# Mutating a nanobody against a Bacillus helix-turn-helix regulator

The site on this Bacillus helix-turn-helix transcriptional regulator posed a mixed chemical problem. Acidic and amide side chains lay among leucines, valines and a proline, so a binder had to satisfy polar groups while covering nonpolar surface. All structures and binding effects here were computed, not measured, and may be mistaken.

Target sequence: MEIDLSNLSLGEKLRLKRRLGNLSQVQLCLELGLSHTDVPVISQIENGHIEKLPKKFVEPINKYLDIKE

Starting nanobody (VHH): QVQLVESGGGVVQPGRSLRLSCAASGSISGIREVGWYRQAPGKQRELVASIRIALGIINYADSVKGRFTISRDNSKNTMYLQMNSLKPEDTAVYYCYAQKYVDVGPYHAELYSYWGQGTQVTVSS

Numbering runs sequentially along each chain, without an antibody scheme. In the starting model, binder R32 (CDR1) and R52 (CDR2) formed salt bridges with target E31, which binder A54, L55 and Y101 also touched. Binder G30, D103 and Y107 made further contacts.

Every mutation was in the nanobody, and each design was compared with the reference, the best design up to that point.

## R32→I

Versus the reference, R32→I was predicted to be a much weaker binder. The CDR1 arginine had paired with E31 on a target helix, and the mutant could not be placed confidently. Isoleucine offers a carboxylate neither charge nor a hydrogen bond, which probably explained the loss.

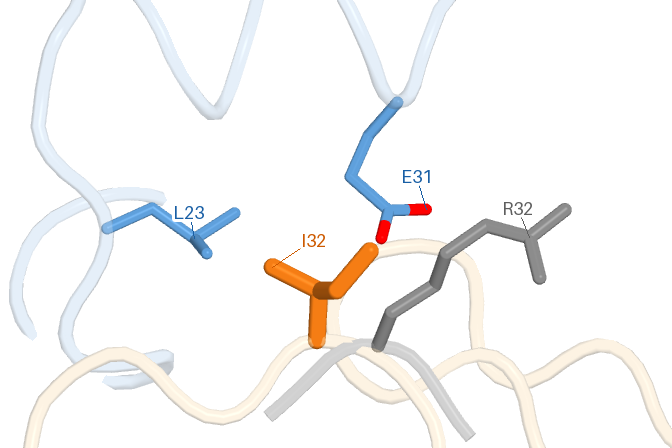
R32→I near target L23 and E31, with the old side chain gray, the new one orange and target residues blue. Throughout, dashed lines are the polar contacts of just the one model drawn; the discussion ignores those that don't recur across predictions.

## R32→H, V102→Y and S113→N

These mutations together gave about the same predicted binding, and the reference stayed. Histidine traded the salt bridge to target E31 for a hydrogen bond and packing. In CDR3, Y102 lost valine's faint touch on target Q27, and position 113 made no steady contact either way.

Binder R52 gained a hydrogen bond to the target E31 backbone as Y101 lost one, and binder L55 shifted from target E31 to Y64. A polar partner at position 32 seemed tolerable, at least in this combination.

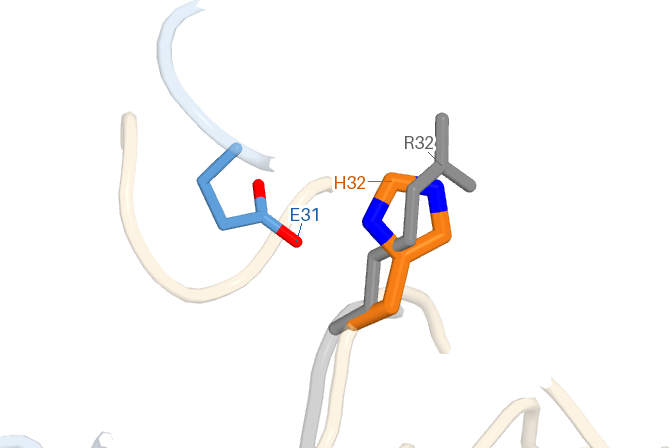
R32→H beside target E31.

## Y107→N

The affinity prediction for Y107→N went down. The CDR3 tyrosine had rested against V39 and P40 on a target helix, and no reliable pose emerged with asparagine. A small amide is probably a poor cover for that nonpolar patch.

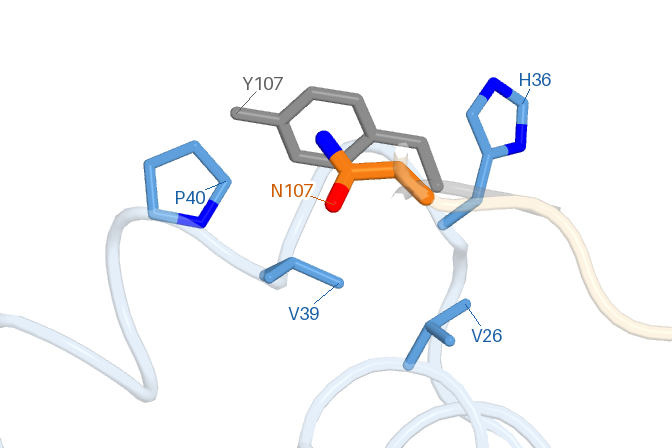
Y107→N with target V26, H36, V39 and P40.

## G30→N

The modelled grip of the G30→N variant loosened sharply. This CDR1 glycine had made a backbone-to-backbone hydrogen bond with N22 in a target loop, and the mutant's placement was uncertain. So close an approach may leave no room for a side chain.

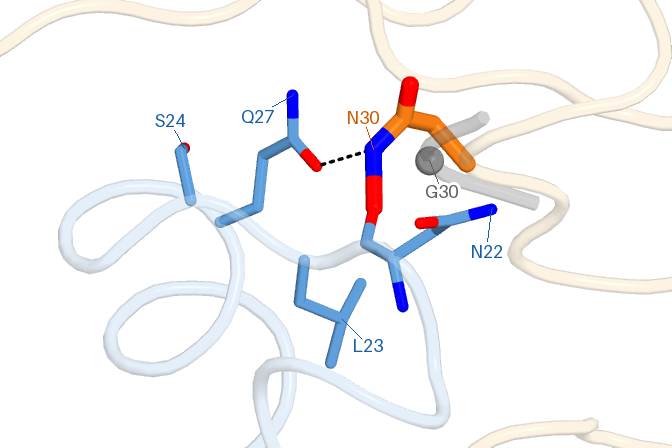
G30→N with target N22, L23, S24 and Q27.

## G30→Q

Placed in the reference, G30→Q shifted predicted binding unfavorably. The longer amide also gave no trustworthy pose. Glycine's small size or backbone freedom again seemed important for reaching target N22.

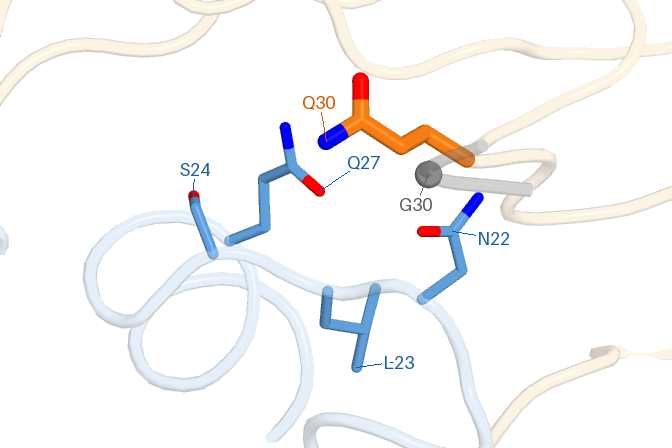
G30→Q with target N22, L23, S24 and Q27.

## D103→E

D103→E was predicted to destabilize the complex greatly. The CDR3 aspartate had hydrogen-bonded to target S24 and Q27, whereas the glutamate variant found no dependable position. With charge conserved, the extra methylene presumably put the carboxylate out of register.

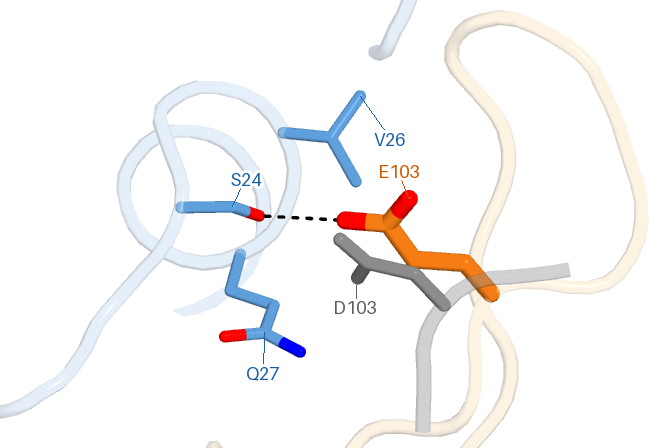
D103→E with target S24, V26 and Q27.

## S29→F

The S29→F variant was predicted to bind more strongly and became the reference. The CDR1 serine had only grazed target N22, while phenylalanine lay against the target loop of N22, L23 and S24. The broader covered surface apparently outweighed binder A54's lost packing on target E31.

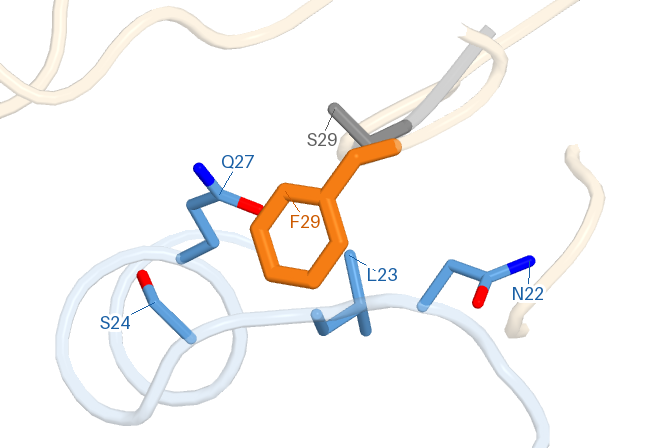
S29→F with target N22, L23, S24 and Q27.

## L55→R, G56→N and Y101→I

This set gave a far worse predicted binder, with no confident placement. In CDR2, L55 had lightly touched target E31, L32 and I67, and G56 had brushed I67. In CDR3, Y101 had packed against target Q27, L30 and E31 and hydrogen-bonded to E31. Losing that ring and hydroxyl was a plausible cause, but the mutations could not be separated.

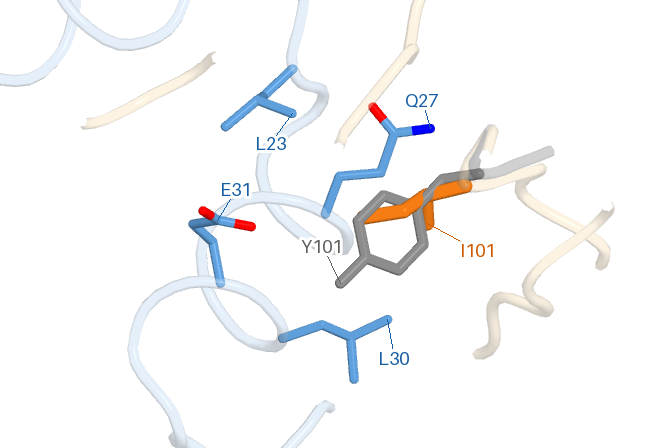
Y101→I with target L23, Q27, L30 and E31.

## A109→Y

Computed affinity fell steeply with A109→Y. The CDR3 alanine had just reached V26, Q27 and L30 on a target helix, and the mutant had no well-defined pose. The slight contact may have marked a space too tight for a ring.

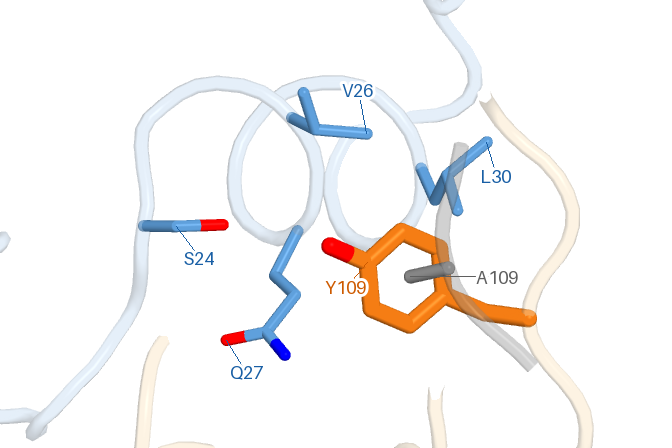
A109→Y with target S24, V26, Q27 and L30.

## I53→V

With I53→V, the predicted grip stayed about the same, and the mutation was not kept. Neither side chain at this CDR2 position made steady target contact, so removing a methyl group probably mattered little.

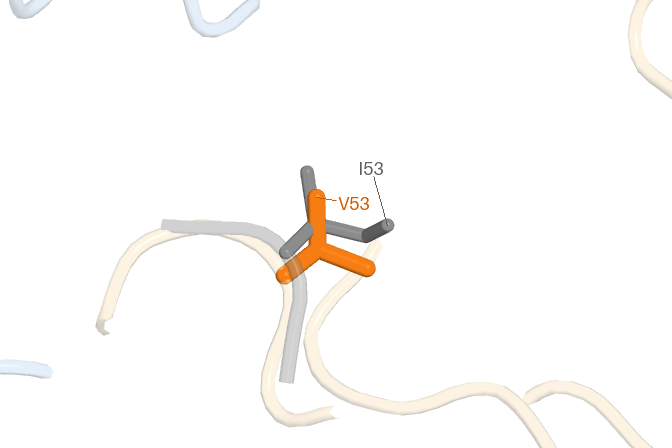
I53→V, with no target residue near enough to draw.

## Y107→S

Y107→S moved predicted binding strongly in the unfavorable direction. Serine gave up the packing on target V39 and P40 and only skimmed target V26 and H36. Binder D103 also stopped packing against target Q27. Like asparagine, serine seemed too small and polar to replace the ring.

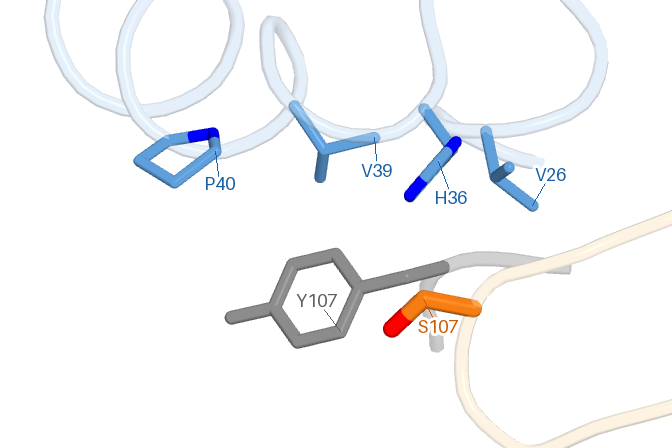
Y107→S with target V26, H36, V39 and P40.

## G56→K

G56→K stabilized the modelled complex and was carried forward alongside F29. Glycine had scarcely met target I67, but lysine packed against I67 and E69 in the target's C-terminal loop and formed a salt bridge with E69. Its hydrocarbon stem and charged tip appeared to suit these nonpolar and acidic neighbors.

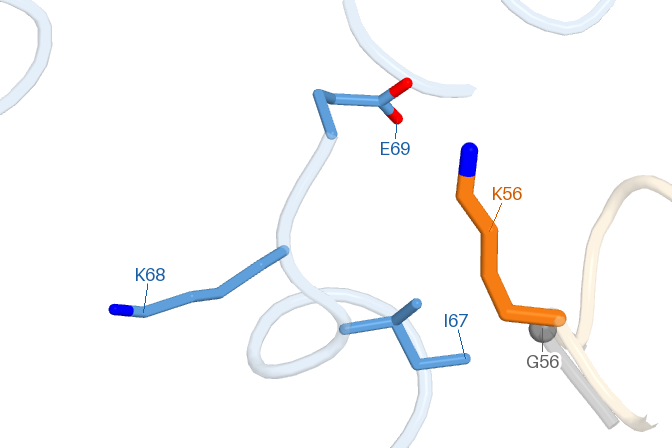
G56→K with target I67, K68 and E69.

## Y101→H

Against the reference, Y101→H was expected to bind more weakly. Histidine kept both the packing on target Q27 and L30 and the hydrogen bond to E31, though binder L55 lost its packing on target E31. The smaller ring may have fitted less well, but the contacts did not clearly explain the decline.

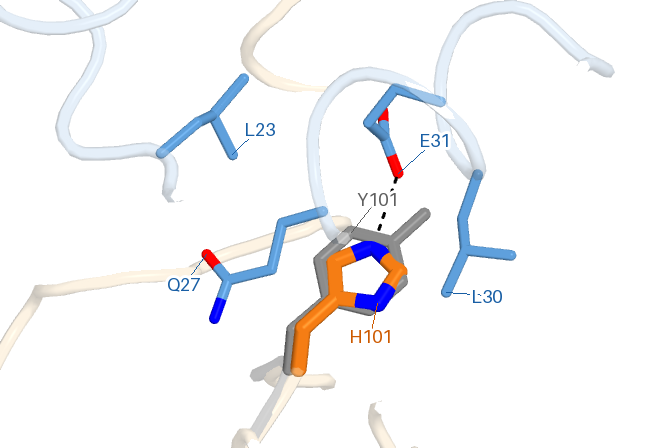
Y101→H with target L23, Q27, L30 and E31.

## F29→L, R32→H and K56→G

This combination made a much worse predicted binder, and its pose was unresolved. It replaced the ring lying on target N22, L23 and S24, along with the residues making salt bridges to target E31 and E69. H32 had been tolerated in another combination, but no single mutation could be blamed here.

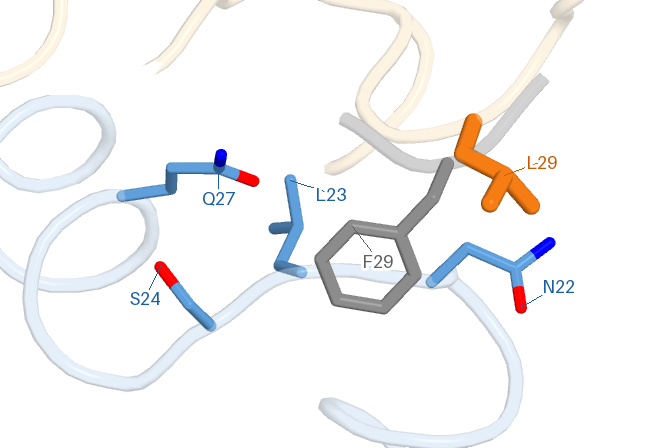
F29→L with target N22, L23, S24 and Q27.

## L55→F

The affinity prediction for L55→F dropped sharply. Leucine had packed on target E31, and phenylalanine reached target K63 and I67 as well. Binder A54 regained contact with target E31, and binder K56 added hydrogen bonds to the backbone of target K68 and E69. These gains left the result unexplained and showed that more contacts need not mean a better design.

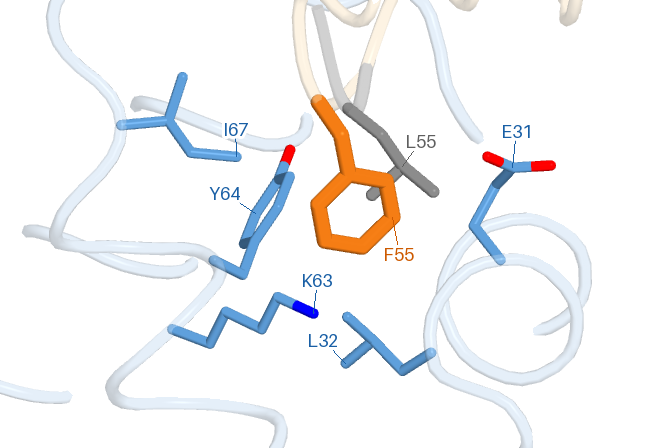
L55→F with target E31, L32, K63, Y64 and I67.

## I28→L, I53→V and S113→N

With these mutations the modelled grip tightened, and all were carried into the reference. In CDR1, I28 had faintly touched target N22, while L28, V53 and N113 made no steady target contact. An indirect effect on loop shape was possible, but the contacts offered no explanation. I53→V had been roughly neutral alone in an earlier reference, and no single mutation could be credited.

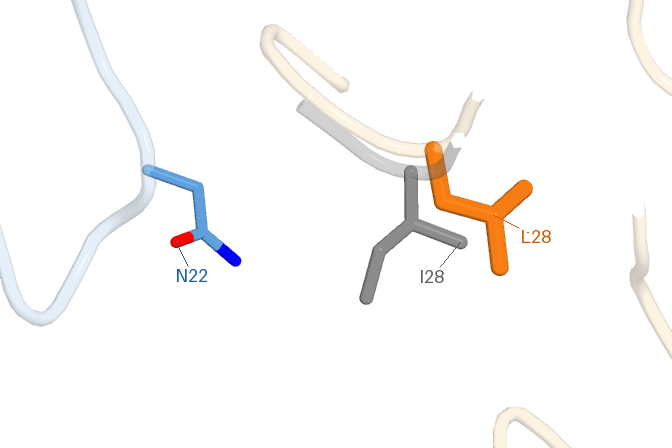
I28→L near target N22.

## G30→N with F29 present

Introduced into this reference, G30→N shifted predicted binding very unfavorably. Asparagine packed on target Q27, but the backbone hydrogen bond to target N22 was gone. Binder F29 lost target L23 and S24, while binder Y101 picked up L23. The side chain appeared to displace CDR1 from the target loop.

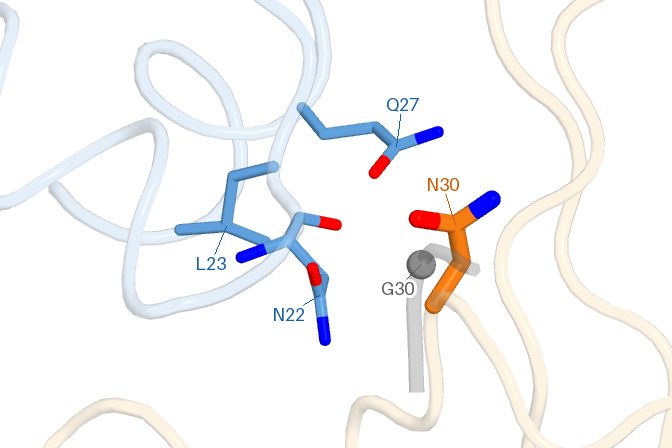
G30→N with target N22, L23 and Q27.

## G30→Y

G30→Y greatly destabilized the predicted complex. Tyrosine packed against target N22, L23 and Q27, but at the cost of glycine's backbone hydrogen bond. Binder F29 again lost target L23 and S24, and binder Y101 gained L23 while losing its hydrogen bond to the target E31 backbone. Every replacement tried at position 30 fared worse, consistent with a need for glycine's close approach.

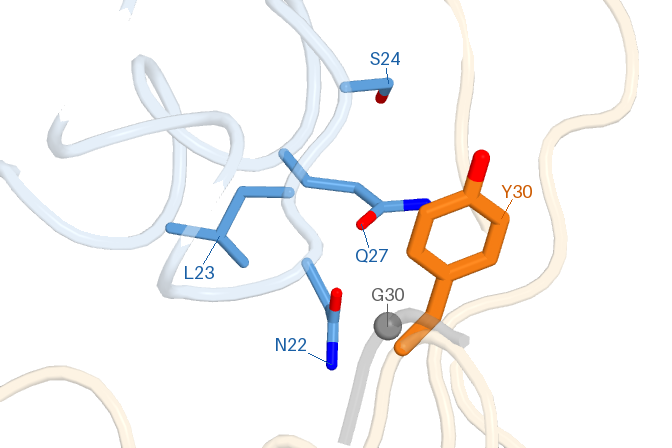
G30→Y with target N22, L23, S24 and Q27.

## What the predictions favored for this target

The best design carried I28→L, S29→F, I53→V, G56→K and S113→N. It was predicted to bind far better than the starting nanobody, with a confidently modelled interface.

Final sequence: QVQLVESGGGVVQPGRSLRLSCAASGSLFGIREVGWYRQAPGKQRELVASIRVALKIINYADSVKGRFTISRDNSKNTMYLQMNSLKPEDTAVYYCYAQKYVDVGPYHAELYNYWGQGTQVTVSS

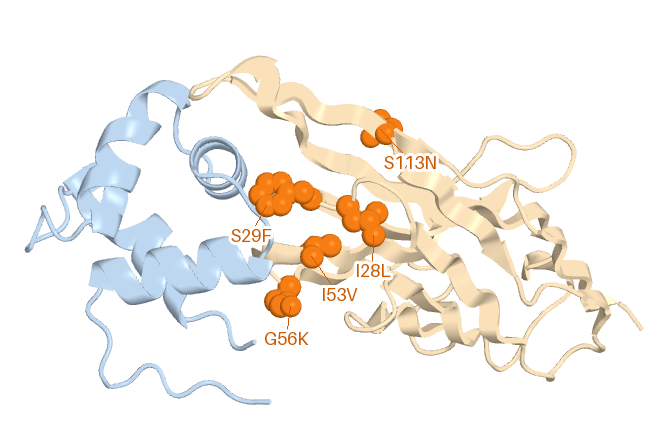
The final complex, with the target pale blue, the binder pale orange and side chains differing from the start as orange spheres.

The predictions favored surrounding target E31 with polar partners: salt bridges from binder R32 and R52 (the latter never varied), and hydrogen bonds from binder Y101, whose ring also covered target Q27 and L30. At the target's N22–S24 loop, they favored an aromatic side chain at binder position 29 and glycine at 30.

In CDR3, the short acid D103 suited target S24 and Q27, and the large ring of Y107 suited target V39 and P40. In CDR2, leucine at 55 and lysine at 56 met target I67, with the lysine also pairing with E69.

The models argued against adding a side chain at binder position 30, a nonpolar residue at 32, a smaller ring at 101, a longer acid at 103, small polar residues at 107, and bulky rings at 55 or 109.